The starting design was a 63-residue minibinder that laid two helices against a largely helical face of its target, the effector-associated constant component EACC1 from Streptomycetaceae. Nothing described here was measured; every structure and every effect on binding is a prediction.

Target sequence: MLMRLRVDGEGAEDELRSLREWLLDDPDIRYYATISWDSAPPEPGEMGATEWLQLVTDNGWQVANFAVAYLAWRRTRRSGCELTIERNGITVTIKGISDTEIAEHIERSLSGE

Starting binder sequence: DDDRARAVEEAIRELYRITRRLARRMARRAGGRDAERIYKANYRFIRRIARKLVRHLARLARR

Predicted complex (target, then binder):
Amino acid sequence: MLMRLRVDGEGAEDELRSLREWLLDDPDIRYYATISWDSAPPEPGEMGATEWLQLVTDNGWQVANFAVAYLAWRRTRRSGCELTIERNGITVTIKGISDTEIAEHIERSLSGE
Amino acid sequence: DDDRARAVEEAIRELYRITRRLARRMARRAGGRDAERIYKANYRFIRRIARKLVRHLARLARR
Repeated sequence: MLMRLRVDGEGAEDELRSLREWLLDDPDIRYYATISWDSAPPEPGEMGATEWLQLVTDNGWQVANFAVAYLAWRRTRRSGCELTIERNGITVTIKGISDTEIAEHIERSLSGE
Repeated sequence: DDDRARAVEEAIRELYRITRRLARRMARRAGGRDAERIYKANYRFIRRIARKLVRHLARLARR
């Protein structure tokens, strides 16, 4: 299971770095998932490559762990930020909705085809 | 301070509720044999995350 993560908004680069550190601080995520930096080619009309965090796991139960870790991390941030998840060419941006709705969006992005 | 403590407890309860739903769905997809491992790992995980969240919010409260 492979997905790419991007955070948009004010301070997005720092926020994505913070999210990476938060995820890597957890022993289960470190053990069951591989997290690395990735750069997507620019889209037509875009300037420069877009920085993404790549997460690879072959363990399906990490979906629940990721969702919980993200929601907890989000509660530590002062400003709203938008998480964008890309998987299999489908991109979903998550913003400003309840924890339940965010978890459902994350689950669909990670487990749907 | 009491308001912040209540907010943290509510946040943890919400996260626990969400993670149980997700874990149940993942256990169903993985098959019955792995369900116990998924539930135990998820429970241990949420407890770790909850402690981190409480510590972080306590630091913000002191500022």

On the binder's first helix, Leu15, Ile18, Thr19 and Leu22 covered a nonpolar strip of the target that included Ala64, Val68, Leu71 and Ala72, while Arg21 and Arg25 formed salt bridges with target Glu104 and Glu107. On the second helix, Phe45, Ile46 and Ile49 gathered around target Val68 and Ala69. Alongside them, binder Arg44, Arg48 and Lys52 faced an acidic patch made of target Asp25, Asp26 and Asp28. Each variant was built from, and compared with, the best design so far, called the template.

Introducing Ile46Thr into the binder raised its predicted affinity for the target. Both side chains rested against target Val68, so the local contact does not explain the gain. Elsewhere, binder Ile49 reached target Val68 and binder Leu53 met target Ala72, which lost its contact with binder Leu15. The smaller threonine may have let the second helix settle differently. This variant became the template.

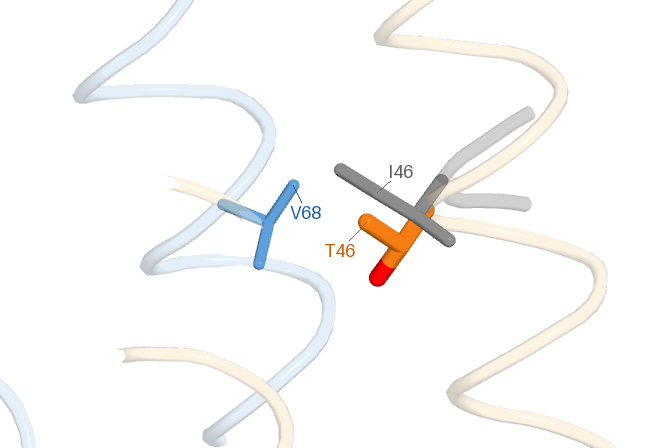
Ile46Thr beside target Val68, with the old side chain in gray, the new one in orange and the target in blue. Here and below, any dashes link polar atoms that lie close in one sampled model; a bond that most other predictions lack is treated as absent in the text.

With Lys52Ala, predicted binding deteriorated sharply versus the template. The lysine had lain against target Trp22, donated a hydrogen bond to that residue's backbone and formed a salt bridge with target Asp25. Alanine has neither the reach nor the charge for these jobs, and the variant could not be placed reliably on the target. As a lone replacement, it pointed directly to the importance of Lys52, which was retained.

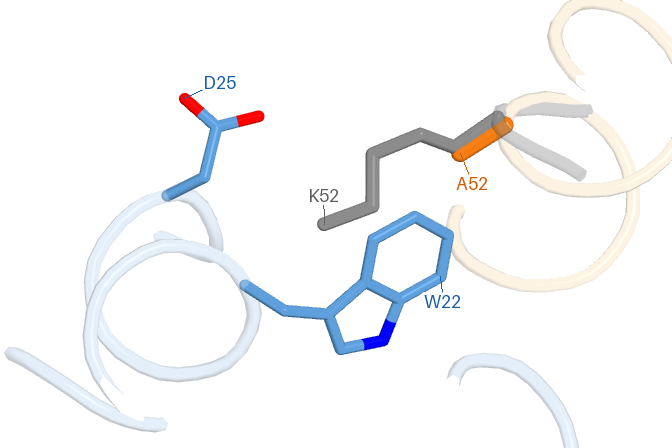
Lys52Ala with target Trp22 and Asp25.

The variant combining Ile38Val, Lys52Glu and His56Asn lost much of its computed affinity. In the template, binder Ile38 had only grazed target Gln62, and His56 had leaned on target Thr76. No dependable bound arrangement emerged after the replacements. A glutamate at position 52 would face target Asp25 with a like charge, a plausible cause, although the other two changes may have contributed. The template stood.

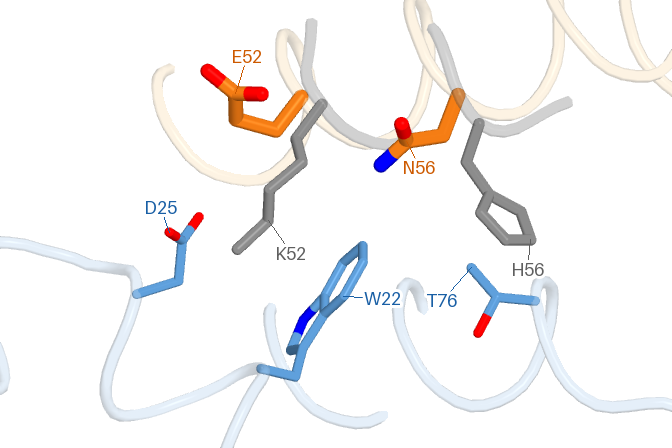
Lys52Glu and His56Asn, superimposed on the template's pose, with target Trp22, Asp25 and Thr76.

When binding was assessed for the Thr19Ile, Ile38His and Lys52Arg variant, it was predicted to be far weaker than the template's. Binder Thr19 and Ile38 had made only marginal contacts, and the new complex was too uncertain to interpret. Arginine preserves the positive charge, so the site at target Trp22 and Asp25 may also require lysine's shape, but the accompanying replacements leave that unproven. None was kept.

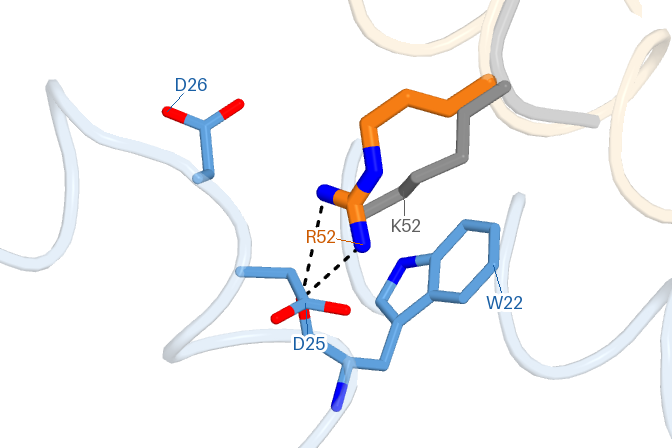
Lys52Arg near target Trp22, Asp25 and Asp26.

Introducing Ala11Ser, Glu14Ala and Leu22Ile into the first helix lowered the binder's modelled affinity. Ser11 added a hydrogen bond to target Arg75, Ala14 removed a negative charge close to target Asp99, and Ile22 reached target Ala103 while preserving leucine's contacts with Ala64 and Glu107. These changes look favorable, and the contacts do not account for the loss. A longer list of interactions need not mean a better design, and this one was set aside.

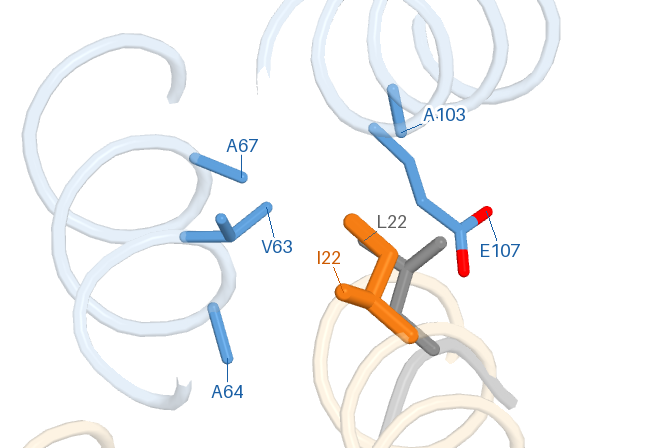
Leu22Ile among target Val63, Ala64, Ala67, Ala103 and Glu107.

With Ala23Met, Lys52Met and His56Leu, computed binding fell far below that of the template, which was left unchanged. Binder Ala23 had scarcely reached target Ala64, whereas Lys52 and His56 had been well within the interface. The variant found no convincing position on the target. Methionine can mimic lysine's nonpolar stem but cannot form its salt bridge to target Asp25, which may explain part of the loss.

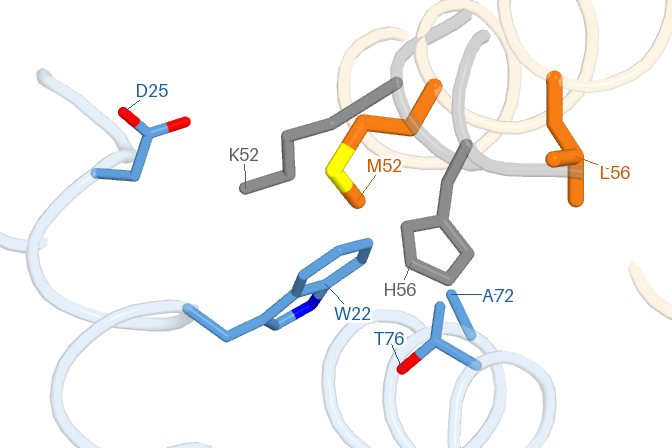
Lys52Met and His56Leu, overlaid on the template's pose, with target Trp22, Asp25, Ala72 and Thr76.

The Asn42Val, Phe45Leu and His56Phe variant gained a great deal of predicted affinity. Binder Asn42 had formed a hydrogen bond with target Asn65; valine instead nestled against target Trp61 and Ala64. Leu45 held phenylalanine's contacts with target Asp26, Ile29, Asn65 and Val68 but gave up Ala69, which binder Ile49 now touched. Phe56, like the histidine, rested on target Thr76. Burying nonpolar surface can repay more than a hydrogen bond that must compete with water, a reasonable reading here, though no single replacement was isolated. All three entered the template.

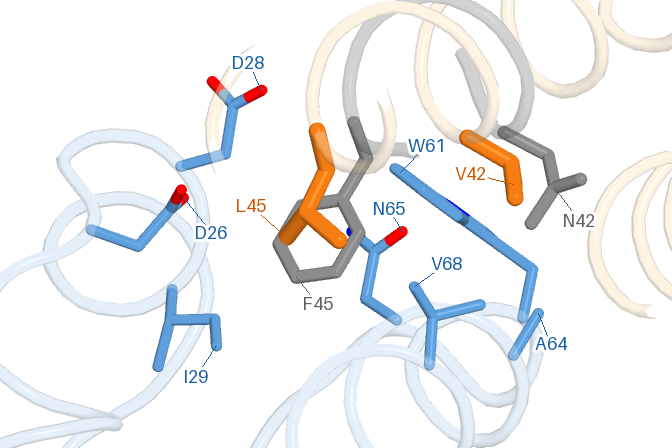
Phe45Leu and Asn42Val with target Asp26, Ile29, Trp61, Ala64, Asn65 and Val68.

Assessed against this new template, the Ala7Glu, Val42Ser and Phe56His variant was expected to bind far less strongly. Binder position 7 made no lasting contact in either form. Ser42 traded the packing against target Trp61 and Ala64 for a hydrogen bond to Asn65, and His56 formed one to the backbone of target Thr76. The result suggested that nonpolar side chains served better at one or both positions, and Val42 and Phe56 stayed.

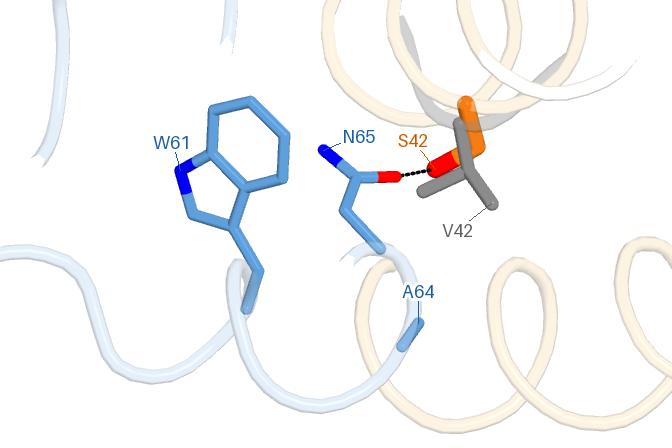
Val42Ser beside target Trp61, Ala64 and Asn65.

Introducing Ile49Gln greatly lowered the binder's predicted affinity. Isoleucine had sat against target Ala69. Glutamine touched target Val68, Ala69 and Ala72 and formed hydrogen bonds with Trp22 and Asp26, while contacts shifted elsewhere, including the loss of one between binder Val42 and target Ala64. The new bonds probably failed to repay the cost of stripping water from an amide in such nonpolar surroundings. The template kept Ile49.

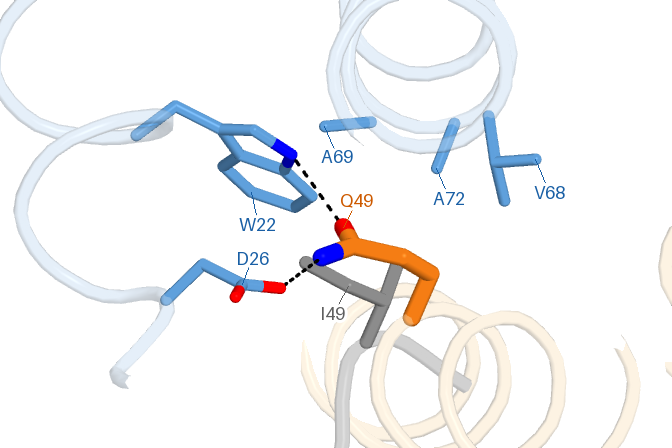
Ile49Gln among target Trp22, Asp26, Val68, Ala69 and Ala72.

With Ala7Glu, Ile18Val and Met26Glu, modelled binding improved over the template. Glu7 had no stable partner on the target. Val18 preserved contacts with target Leu71, Asp99 and Ala103 but released Thr100, which binder Arg21 took up, and binder Leu22 regained target Glu107. Glu26 still lay against target Trp61, although it brought a like charge near Glu107. The contacts offer no clear source for the gain, and the three replacements were carried forward together.

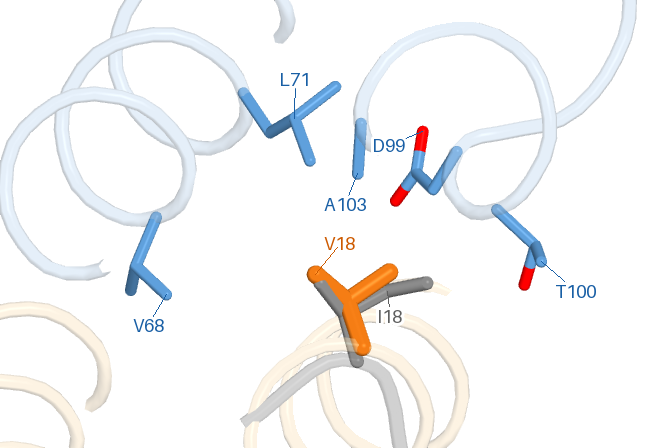
Ile18Val with target Val68, Leu71, Asp99, Thr100 and Ala103.

The Val18Phe, Ala41Pro and Lys52Met variant suffered a large loss of computed affinity. It gave no trustworthy complex, and each replacement offered a possible reason. Phenylalanine could crowd the space that valine had filled beside target Leu71; proline could distort the second helix where Ala41 had met target Trp61; and methionine again removed the charge paired with target Asp25. The variant was dropped.

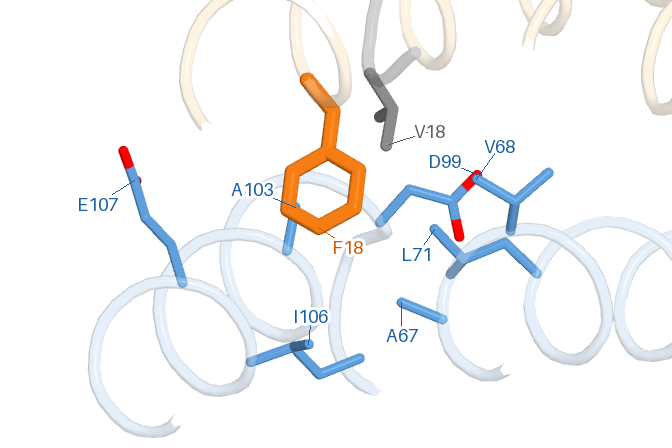
Val18Phe amid target Ala67, Val68, Leu71, Asp99, Ala103, Ile106 and Glu107.

For the Arg37Tyr, Ile38Arg and Ile49Val variant, the prediction was much weaker binding than for the template. Binder Arg37 had brushed target Tyr32 and Trp61, Ile38 had rested on Trp61, and Ile49 had contacted target Trp22 and Ala69. None of the new side chains held a steady contact, and the binder shifted, losing first-helix contacts with target Leu71, Ala72 and Thr100. Poorer packing at position 38 or 49 may have unseated it. The template was retained.

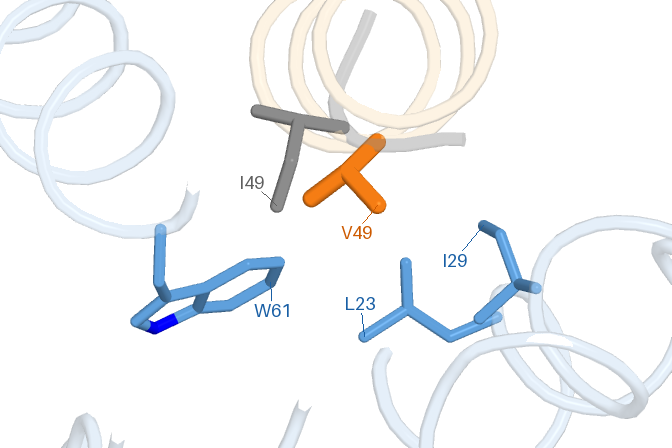
Ile49Val, with the earlier binder overlaid on the new pose, near target Leu23, Ile29 and Trp61.

Introducing Glu14Asp, Leu15Pro and Leu45Ala cut the expected affinity severely, and no binding mode could be assigned with confidence. Aspartate preserved the negative charge that had been near target Asp99. Proline, which lacks the backbone hydrogen-bond donor a helix uses, displaced a leucine that had covered target Val68 and Ala72. Alanine at 45 was probably too short to span target Asp26, Ile29, Asn65 and Val68. Damage to the helix and to the packing could not be separated, and nothing was adopted.

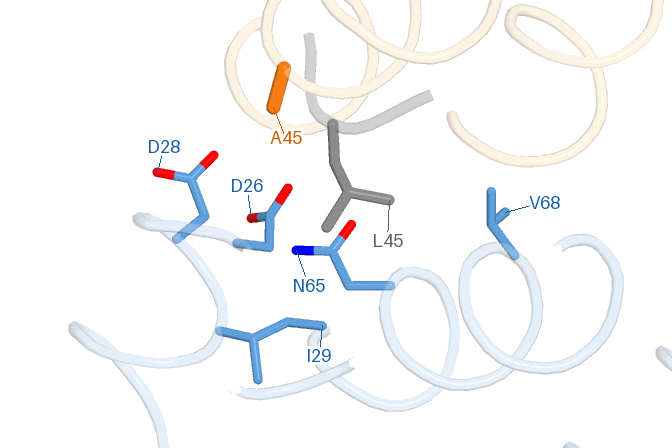
Leu45Ala, placed on the template's pose, with target Asp26, Asp28, Ile29, Asn65 and Val68.

With Val42Ile, Arg48Met and Leu53Glu, predicted binding worsened greatly, and the binder's placement became uncertain. Its Arg48 had formed salt bridges with target Asp26 and Asp28, which methionine cannot do. Leu53 had lain against target Ala72 and Arg75, where a glutamate might be partly buried, and isoleucine added bulk at the site beside target Trp61. Any of these could have mattered, and the template stayed as it was.

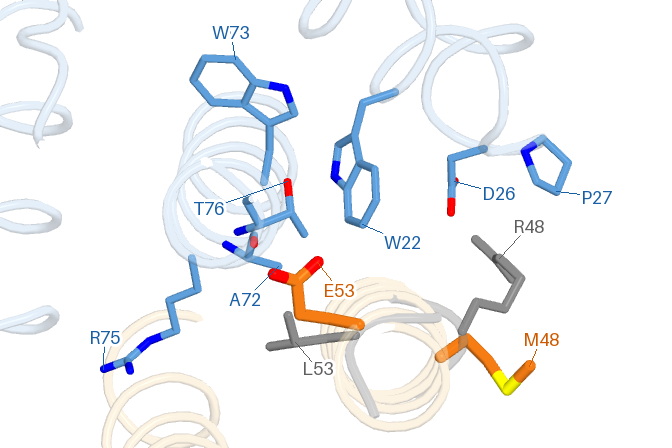
Leu53Glu and Arg48Met, superimposed on the template's pose, with target Trp22, Asp26, Pro27, Ala72, Arg75 and Thr76.

The Thr19Met variant roughly kept the template's modelled affinity. Threonine and methionine alike only skimmed target Val68, and the loss of contact between binder Leu22 and target Glu107 carried no evident cost. Position 19 therefore appeared to contribute little in this template. The replacement was not taken up.

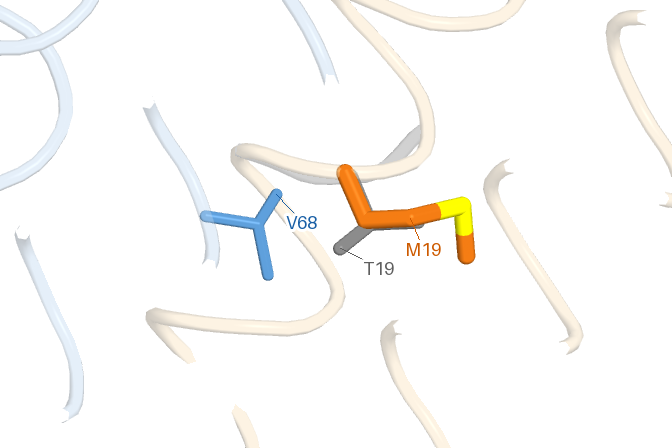
Thr19Met next to target Val68.

When the Thr19Ser, Glu26Met and Leu60Gln variant was assessed, it was predicted to bind about as strongly as the template. Ser19 made glancing contact with target Val68, as did Gln60 with target Thr76 and Arg78. Met26 touched target Trp61 and Glu107 without the charge repulsion, but binder Arg25 lost its salt bridge to target Glu104, and binder Val18 lost target Leu71. The effects may have been small or may have cancelled. The template was unchanged.

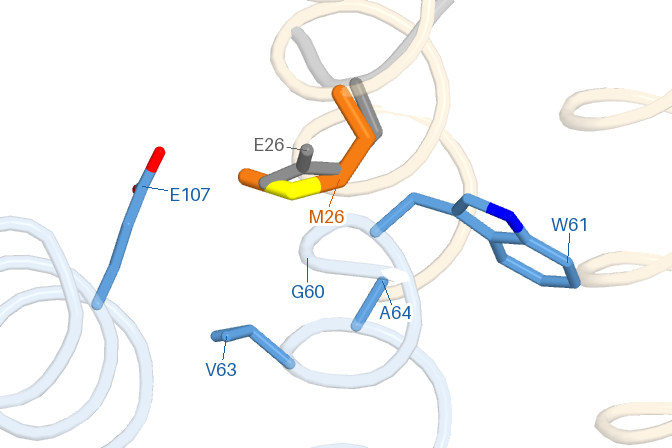
Glu26Met with target Gly60, Trp61, Val63, Ala64 and Glu107.

Introducing Val18Met, Leu22Lys and Arg29Leu lowered the computed affinity steeply and left no credible bound structure. Binder Arg29 had paired with target Glu107, a salt bridge unavailable to leucine. Lys22 put a charge where leucine had covered target Ala64, and Met18 lengthened the side chain facing target Leu71 and Ala103. Both charge pairing and nonpolar fit may have suffered, and the variant was discarded.

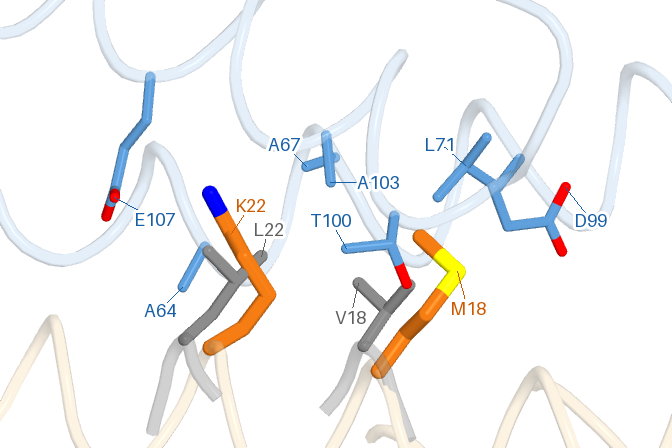
Leu22Lys and Val18Met, overlaid on the template's pose, with target Ala64, Leu71, Asp99, Ala103 and Glu107.

The best design overall carried Ala7Glu, Ile18Val, Met26Glu, Asn42Val, Phe45Leu, Ile46Thr and His56Phe. It was predicted to bind far better than the starting design, and its interface was modelled with confidence.

Final binder sequence: DDDRAREVEEAIRELYRVTRRLARREARRAGGRDAERIYKAVYRLTRRIARKLVRFLARLARR

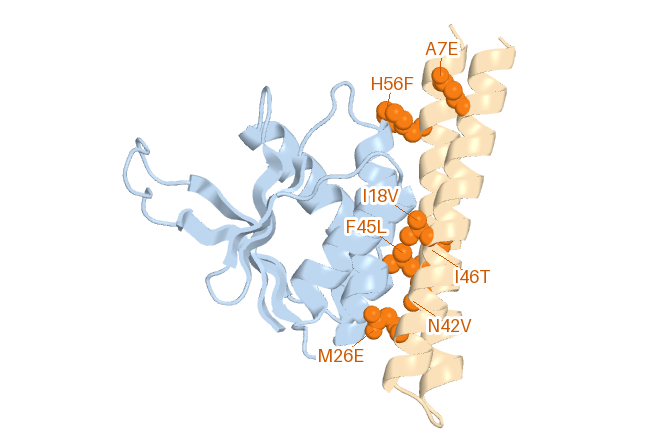
The whole final complex, with the target in pale blue, the binder in pale orange and the side chains that differ from the start as orange spheres.

Taken together, the predictions favored a binder that covered the target's nonpolar strip with moderately sized side chains. Leu15, Val18 and Leu22 did this from the first helix, and Val42, Leu45, Ile49 and Leu53 from the second, with Ile38 and Ala41 against target Trp61 and Phe56 against target Thr76. Single replacements supported threonine over isoleucine at binder position 46 and isoleucine over glutamine at 49; the other packing preferences rested on grouped changes. Positions 19 and 26 appeared more tolerant.

Around that core, the predictions favored positive charges facing both acidic patches: binder Arg21, Arg25 and Arg29 toward target Glu104 and Glu107, and binder Arg44, Arg48 and Lys52 toward target Asp25, Asp26 and Asp28. The evidence was strongest for Lys52, which also lay against target Trp22, since every variant lacking it fared far worse. The predictions argued against replacing that lysine or trading packing at 49 for hydrogen bonds and, less directly, against a polar residue at 42, prolines within the helices and charges at 22 or 53.